Scientist: The target is an NAD(P)-dependent oxidoreductase from Pseudomonadota: MVNQLCIAGIVQGLAEGMALAKAADLNIPAVMETIAEAAAGSWQMSNRWKTMAAGEYEFGFAVDWMRKDLGIALREVSRLGGTAPLAALVDQFYADVQHEGGGQWDTSSLLTRLQR

The starting antibody Fv, with heavy (H:) and light (L:) chains each numbered sequentially, is: VH: QVQLTESGPGLVAPSQSLSITCTVSGFSLTEYEVHWVRQPPGKGLEWLVVISIFGSTAYNSALKSRLSISKDNSKSQVFLKMNSLQTDDTAMYYCARLDGDYYWGQGTTLTVSS VL: DIELTQSPATLSVTPGDSVSLSCRASQSIKKNLHWYQQKSHESPRLLIKYATKLASGIPSRFSGSGSGTDFTLSINSVETEDFGMYFCQQNDGIKFTFGGGTKLEIK

The two are predicted to dock like this:
Amino acid sequence: MVNQLCIAGIVQGLAEGMALAKAADLNIPAVMETIAEAAAGSWQMSNRWKTMAAGEYEFGFAVDWMRKDLGIALREVSRLGGTAPLAALVDQFYADVQHEGGGQWDTSSLLTRLQR
Amino acid sequence: QVQLTESGPGLVAPSQSLSITCTVSGFSLTEYEVHWVRQPPGKGLEWLVVISIFGSTAYNSALKSRLSISKDNSKSQVFLKMNSLQTDDTAMYYCARLDGDYYWGQGTTLTVSS
Amino acid sequence: DIELTQSPATLSVTPGDSVSLSCRASQSIKKNLHWYQQKSHESPRLLIKYATKLASGIPSRFSGSGSGTDFTLSINSVETEDFGMYFCQQNDGIKFTFGGGTKLEIK
């Protein structure tokens, strides 16, 4: 479950970065290929930026799964007397994706919340 | 090249337990979830269980009390266990990857008979 | 769990006919519906993903339509290699379900 807590933050950060790049009309491939090789890079960035740019989410690790896993992780954090406030917030963002009908979309579908 | 291969006991007596192993190659159990599906002779497909890339599980509600699934990522193996076997558990048992490109194993036949 | 009902149970046709197979879900599954073909002594073969998307390597005479609770697989000009079993499968949520199947047989 540690992995799921980390992924929640990574993918939300990636989605916000992608939303900014789109709003500023940047060269998405150039930006993402450069950043992927630097300190902000991640497996999620390298393997999802193209599909996110294309709006493709019908694959991968489903939002429904991610929410089940985050629920387990958040309960365990609470049982141990800790907190995971970013993961709790991102879990609610995934609930928004579910309400839009995206329960089967890949976890990178957080970007859909940030677009008109 | 993606492959899934089921290995099981073939014949089991009623009330005993089943253990079937799915060995995968050409992909990692850290990248794709694996499903178990069975098919009784001459009948339709019945979904049994899934194990996610991170080890979370979900079960067919009618069979949940008798099923368990686990995996060993380093051995590329997924394990299905079913308790309290009856003759109507006789079926072909498949493991499958049902994401990206879809792949099914060849299946392994389980016969439950005294 | 979500139930899928396929109809008809058996469909007898002549090669060259066009046919439609039905799958109905017990609740809305949006477009989370997939179609498979299974020939005797073979594993299932994916035909259609997400109600309408043709799977890789599948002939264009196959097509899918529908959303919500009612779904259709269409085969334009059935060929002799198309006879066999057809199943629908849903993944709306984590748990999967299969329909009971439709047998497509030569008349």

Colleague: All structures and binding effects here are computed estimates, untested by experiment.

Scientist: What does L:I94Y do in the first trial?

Colleague: It is predicted to be harmless, with no real gain. Like isoleucine, this CDR-L3 tyrosine lies against target D64, W65 and K68. It adds a hydrogen bond to the D64 backbone, but the starting design stays.

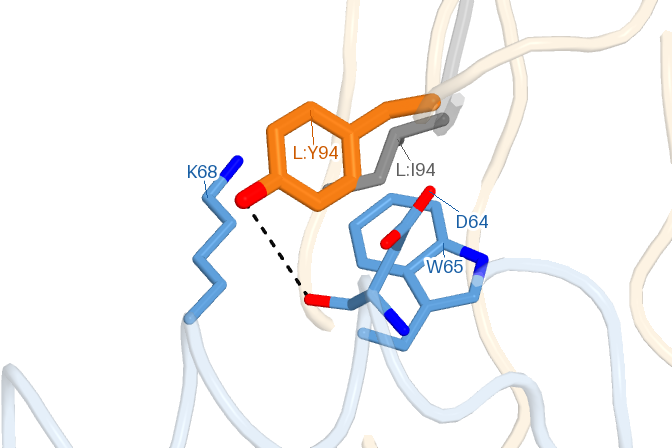
L:I94Y beside target D64, W65 and K68, with the old side chain gray, the new one orange and the target blue. The close-ups each come from a single predicted structure, whose polar contacts are dashed; the description keeps to bonds found in a majority of the models.

Scientist: And L:I94L?

Colleague: The calculation favors it, making this the best design so far. Leucine touches target D64 and W65, and K68 too in later models. With no new contact to credit, I infer that its shape fits better.

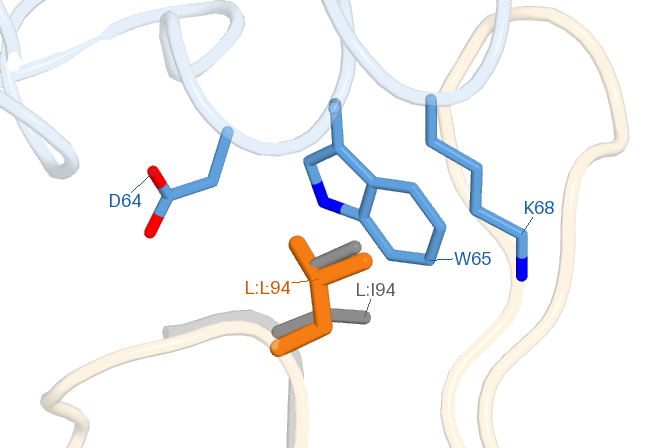
L:I94L with target D64, W65 and K68.

Scientist: What about adding L:K30F and L:D92H?

Colleague: The pair is predicted to strengthen binding, and both carry forward. In CDR-L1, phenylalanine extends lysine's contact with target G101 to E100. L:D92 only grazes target Q104 and histidine has no steady partner, but neighboring L:G93 gains a backbone hydrogen bond to target D64. H:F54 loses target I7. Either substitution could explain the gain.

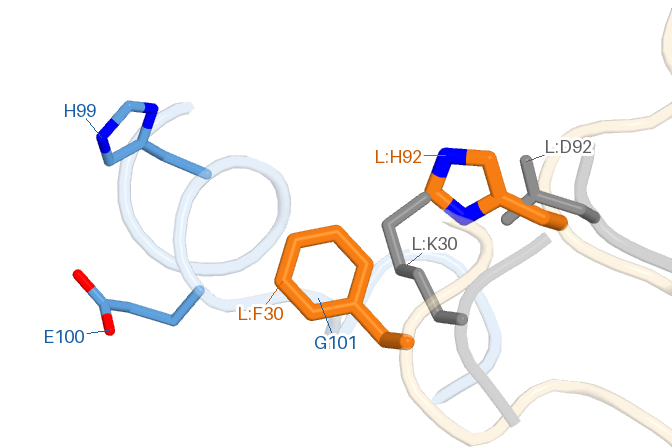
L:K30F and L:D92H with target H99, E100 and G101.

Scientist: How do L:F30W and L:Y50H compare?

Colleague: Predicted binding is essentially unchanged, so neither is kept. Tryptophan covers the same target E100 and G101, and histidine in CDR-L2 replaces tyrosine against target E58. Both sites may tolerate different rings.

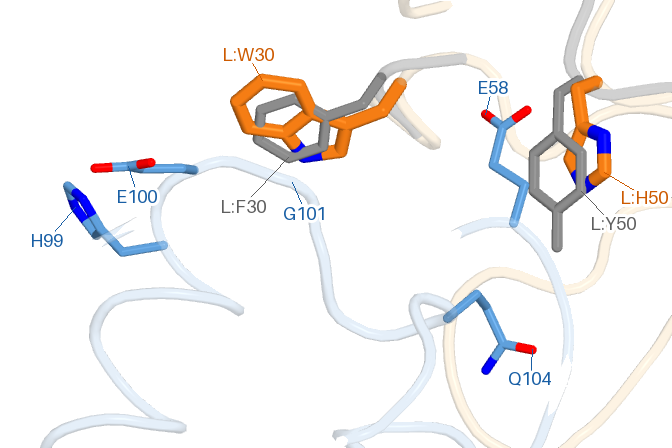
L:F30W and L:Y50H with target E58, H99, E100, G101 and Q104.

Scientist: Suppose we revert with L:L94I?

Colleague: That is predicted to impair binding. Both isomers touch target D64, W65 and K68, but L:N91 loses a hydrogen bond to target Q104. Branching nearer the backbone may nudge the loop. Leucine stays.

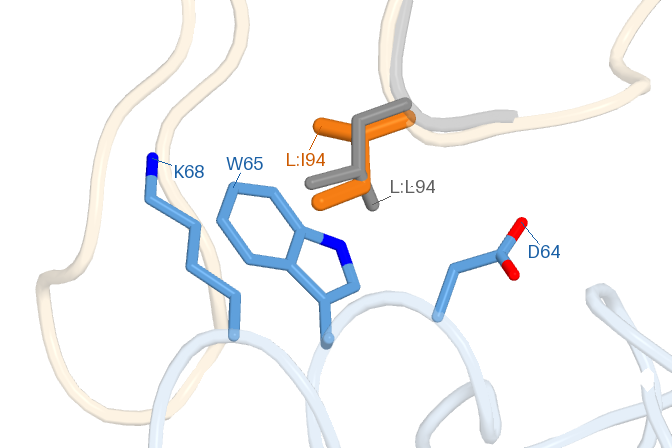
L:L94I with target D64, W65 and K68.

Scientist: What happens with L:N91E?

Colleague: The model makes it much less likely to bind. This CDR-L3 asparagine hydrogen-bonds to target Q104 through both backbone and side chain. Glutamate merely rests there, and L:G93 loses its bond to Q104 too. A longer, charged side chain probably disrupts this polar network.

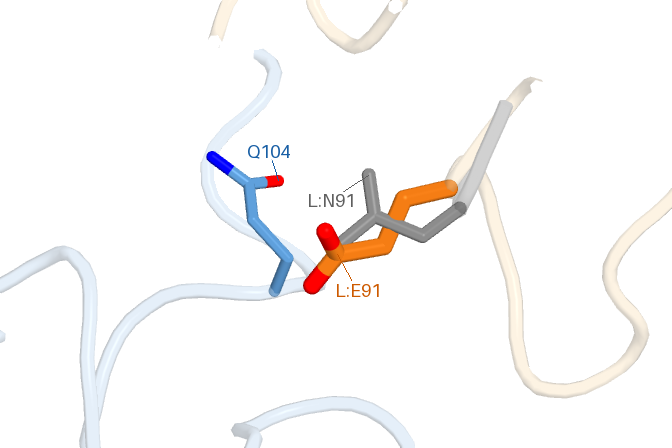
L:N91E with target Q104.

Scientist: And H:F54W with L:L94K?

Colleague: Together they are strongly disfavored by the calculation. In CDR-H2, tryptophan keeps target F61 but trades Q4 for N3. Lysine loses target K68, perhaps through charge repulsion. L:N32 gains a hydrogen bond to the target G101 backbone, while the bonds from L:N91 to Q104 and L:G93 to D64 go. The blame can't be divided.

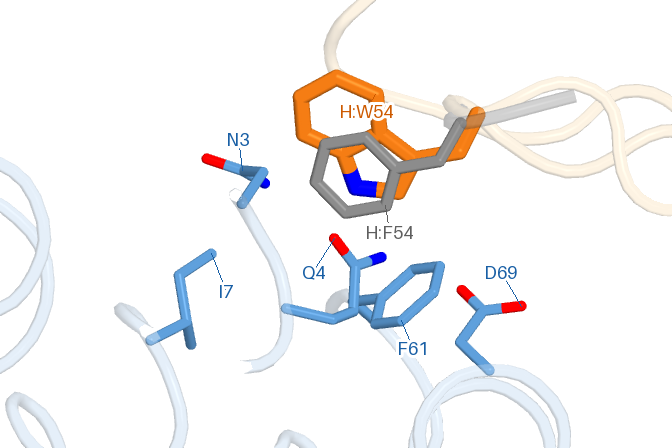
H:F54W with target N3, Q4, I7, F61 and D69.

Scientist: What does H:S56V change?

Colleague: It is predicted to weaken binding. The CDR-H2 serine touches target W65 and hydrogen-bonds to D69. Valine keeps W65 and reaches K68, but has no hydroxyl for D69, and L:N91 loses a bond to target Q104. The extra packing apparently doesn't compensate.

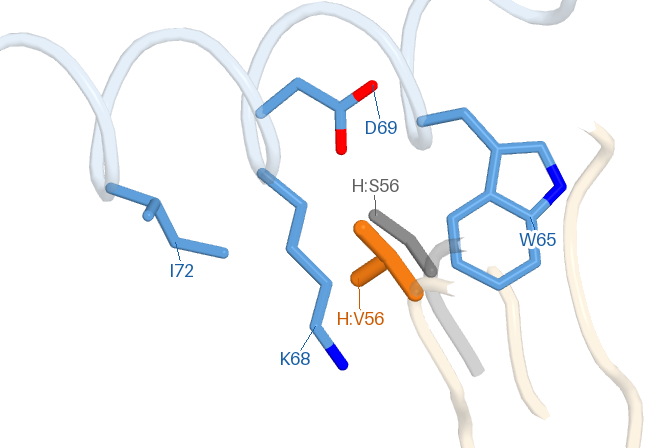
H:S56V with target W65, K68, D69 and I72.

Scientist: How about H:A58S with H:D99Q?

Colleague: This pair is predicted to be helpful and joins the best design so far. Serine in CDR-H2 settles against target W65, which alanine only brushes. In CDR-H3, glutamine keeps aspartate's contact with target F59 and its hydrogen bond to the G60 backbone.

Scientist: Does anything else shift?

Colleague: H:E31 gains a backbone hydrogen bond with target G60, H:Y32 meets F59, and H:S52 meets F61. Meanwhile H:F54 loses target Q4, and H:S56 and H:T57 lose their bonds to D69 and K68. The binder seems to lean toward the target's E58–F61 loop, though neither substitution can take sole credit.

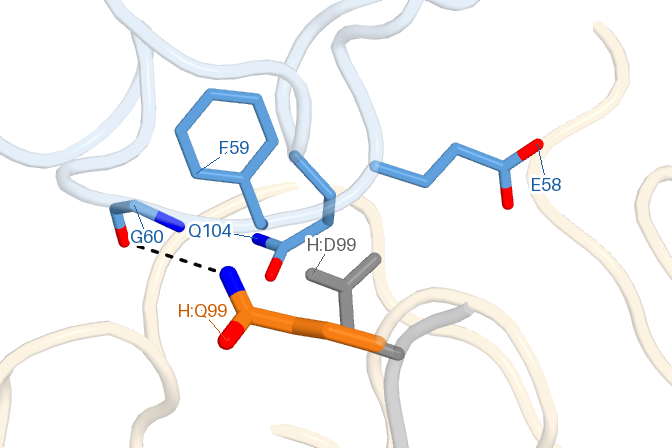
H:D99Q with target E58, F59, G60 and Q104, the old binder laid onto the new pose.

Scientist: What comes of H:Y32R and L:F96Y?

Colleague: They are predicted to be harmful, despite new hydrogen bonds. Arginine in CDR-H1 keeps target F59 and bonds to the E58 backbone, while H:Q99 bonds to the F59 backbone. Tyrosine in CDR-L3 swaps packing on target Q104 for a hydrogen bond. However, H:G100 loses its backbone bond with E58, so the new bonds may not repay what they displace.

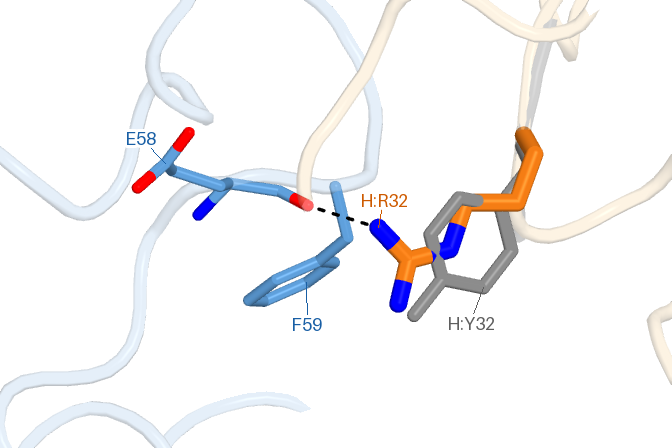
H:Y32R with target E58 and F59.

Scientist: And H:S52R with H:G100A?

Colleague: Predicted binding weakens sharply. The small CDR-H2 serine touches both target F61 and W65, whereas arginine keeps only W65, which H:S58 then loses. Alanine in CDR-H3 gives up glycine's backbone bond with target E58. Both sites may be short of room.

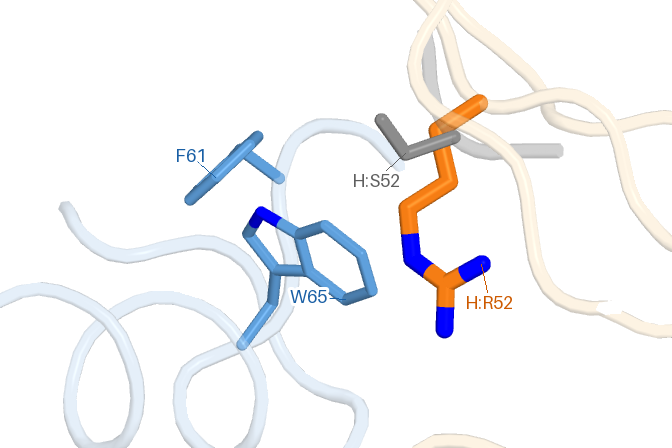
H:S52R with target F61 and W65.

Scientist: What if H:G100A comes with L:N32Y instead?

Colleague: That is also far less likely to bind, by the model. Asparagine in CDR-L1 hardly reaches target G101, while tyrosine bonds to its backbone and touches G101 and Q104. Yet L:F30 loses target H99, L:F96 loses Q104, and alanine again forfeits the E58 bond. H:G100A is the shared suspect, but is never tested alone.

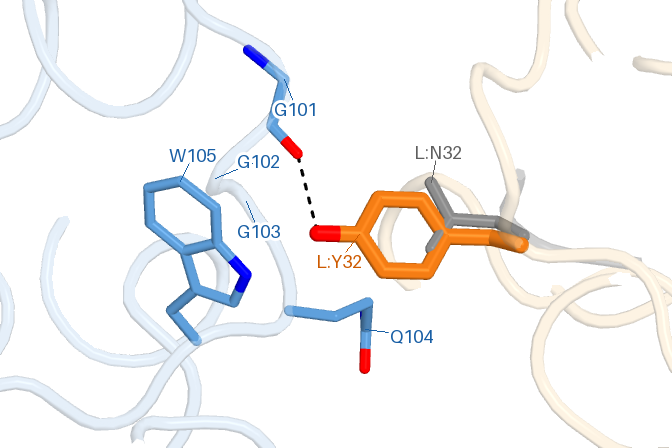
L:N32Y with target G101 through W105, the old binder laid onto the new pose.

Scientist: How do H:I53V and L:L94D fare?

Colleague: The calculation disfavors them. Valine in CDR-H2 retains isoleucine's contacts with target G60 and F61. Aspartate forms a salt bridge with target K68, but of leucine's packing keeps only W65. Placing a negative charge near target D64 may be costly, though the smaller valine could contribute.

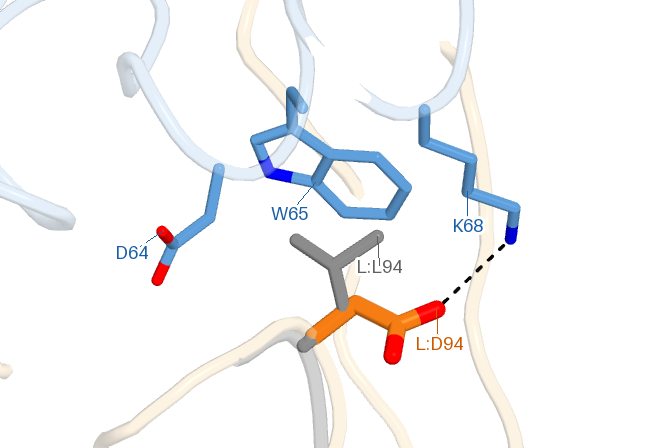
L:L94D with target D64, W65 and K68.

Scientist: What about H:I53Q by itself?

Colleague: It is predicted to impair binding. Glutamine keeps target F61 and hydrogen-bonds to the G60 backbone. H:S56 and H:T57 regain their bonds and L:F30 touches target E100, but H:E31, H:Y32 and H:S52 lose their hold on G60, F59 and F61. Isoleucine's nonpolar bulk seems to support that arrangement better.

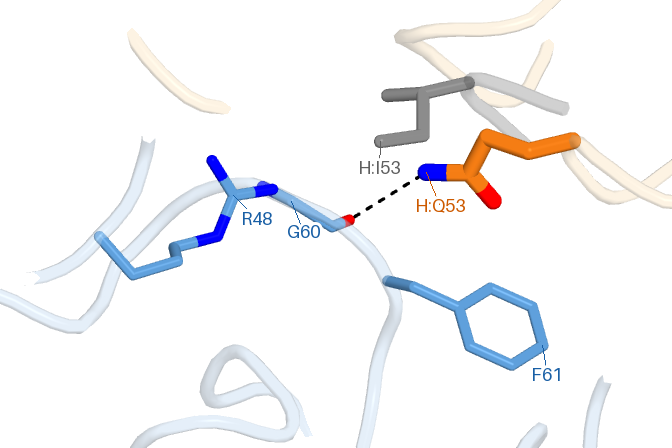
H:I53Q with target R48, G60 and F61.

Scientist: And H:I53G with L:N91S?

Colleague: The model predicts weaker binding. Glycine leaves target G60 and F61, and H:S52 loses F61 too. Serine only skims target D64 and Q104, where asparagine sits against Q104. Either loss of packing could be responsible.

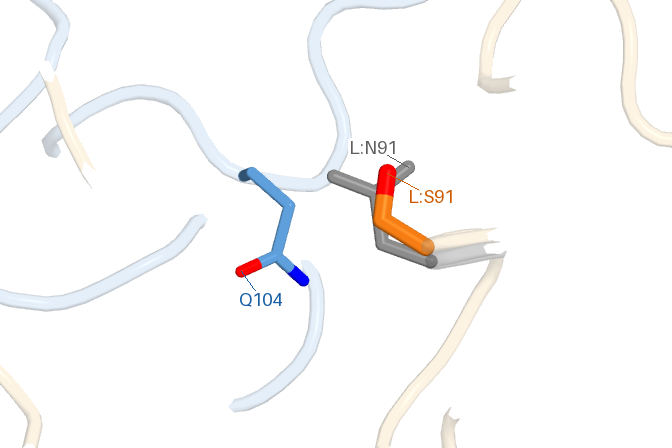
L:N91S with target Q104.

Scientist: What does L:L94Y do in this background?

Colleague: It is predicted to be harmful. Tyrosine touches target D64, W65 and K68 just as leucine does, so the contacts don't explain it. The result does agree with tyrosine matching isoleucine earlier, and leucine beating isoleucine.

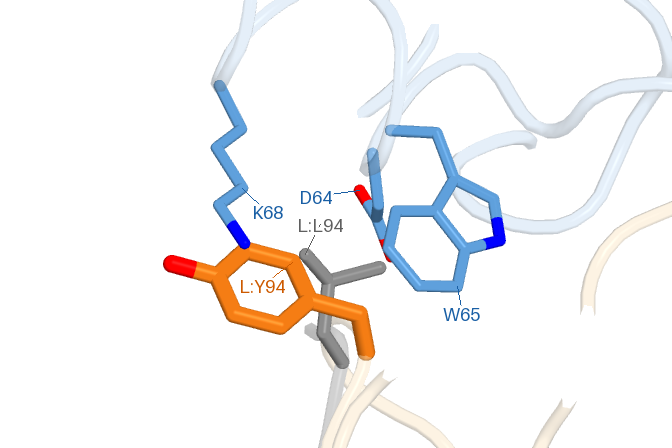
L:L94Y with target D64, W65 and K68.

Scientist: What about H:Y32Q with H:E33M?

Colleague: This CDR-H1 pair is predicted to impair binding severely. Glutamine loses tyrosine's contact with target F59, and methionine touches target W65 without glutamate's hydrogen bond. H:E31, H:S52 and H:I53 also lose contacts at target G60 and F61. Regained contacts with target Q4, D69 and E100 apparently can't make up for that.

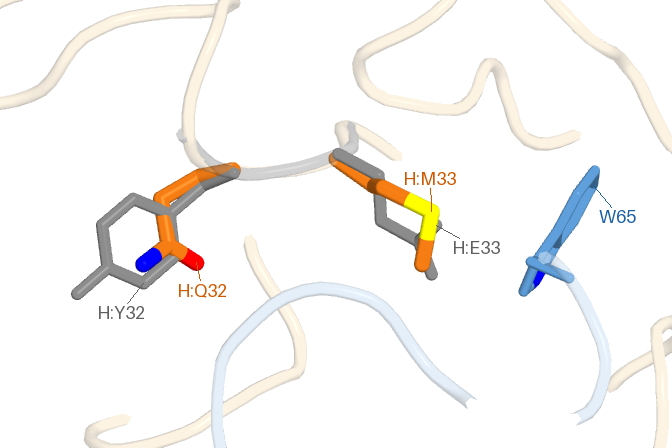
H:E33M and H:Y32Q with target W65, the old binder laid onto the new pose.

Scientist: And H:I53A alone?

Colleague: It is less likely to bind, by the model. Alanine loses target F61 and scarcely reaches G60, and L:G93 loses its bond to target Q104. A methyl group is probably too small to replace isoleucine here.

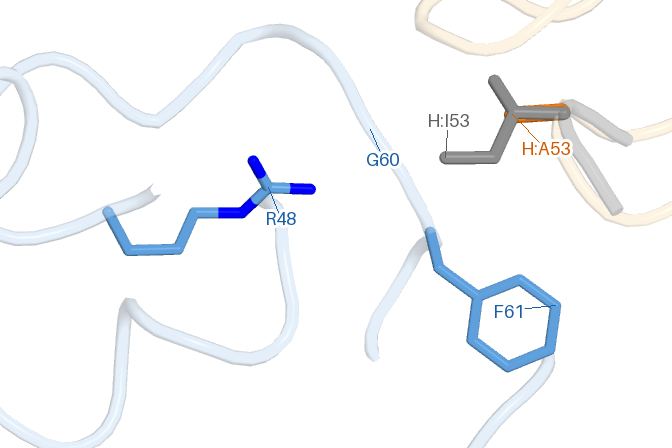
H:I53A with target R48, G60 and F61.

Scientist: Which design is best overall?

Colleague: The one carrying H:A58S, H:D99Q, L:K30F, L:D92H and L:I94L. It has a confidently modeled interface and is predicted to bind far better than the start: VH: QVQLTESGPGLVAPSQSLSITCTVSGFSLTEYEVHWVRQPPGKGLEWLVVISIFGSTSYNSALKSRLSISKDNSKSQVFLKMNSLQTDDTAMYYCARLQGDYYWGQGTTLTVSS VL: DIELTQSPATLSVTPGDSVSLSCRASQSIFKNLHWYQQKSHESPRLLIKYATKLASGIPSRFSGSGSGTDFTLSINSVETEDFGMYFCQQNHGLKFTFGGGTKLEIK

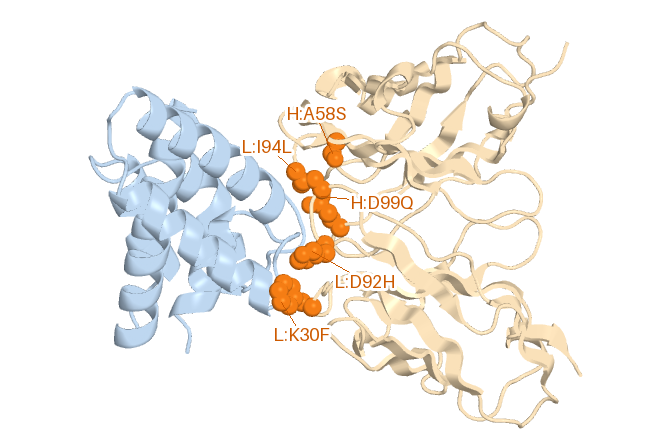
The final complex, with the target pale blue, the binder pale orange and the changed side chains as orange spheres.

Scientist: So what does this target want from a binder?

Colleague: The predictions favor a close hold on its E58–F61 loop. H:E31, H:Q99 and H:G100 hydrogen-bond to that backbone, aromatic H:Y32 covers F59, and nonpolar H:I53 and H:F54 cover F61. Target W65 takes a hydrogen bond from H:E33 and is surrounded by small side chains at H:V50, H:S52, H:S56 and H:S58.

On the light chain, the predictions favor leucine at L:94 against target D64, W65 and K68, and the neutral amide of L:N91 beside Q104, supported by L:G93 and L:F96. An aromatic at L:30 appears compatible with target H99–G101, and framework L:K49 pairs with E58.

They argue against glutamate at L:91, valine at H:56, and a smaller or polar residue at H:53. From paired substitutions only, they also discourage charge at L:94, enlarging H:S52 or H:G100, and replacing H:Y32 or H:E33. An added hydrogen bond or salt bridge is no reason to expect tighter binding when it costs existing packing or backbone bonds.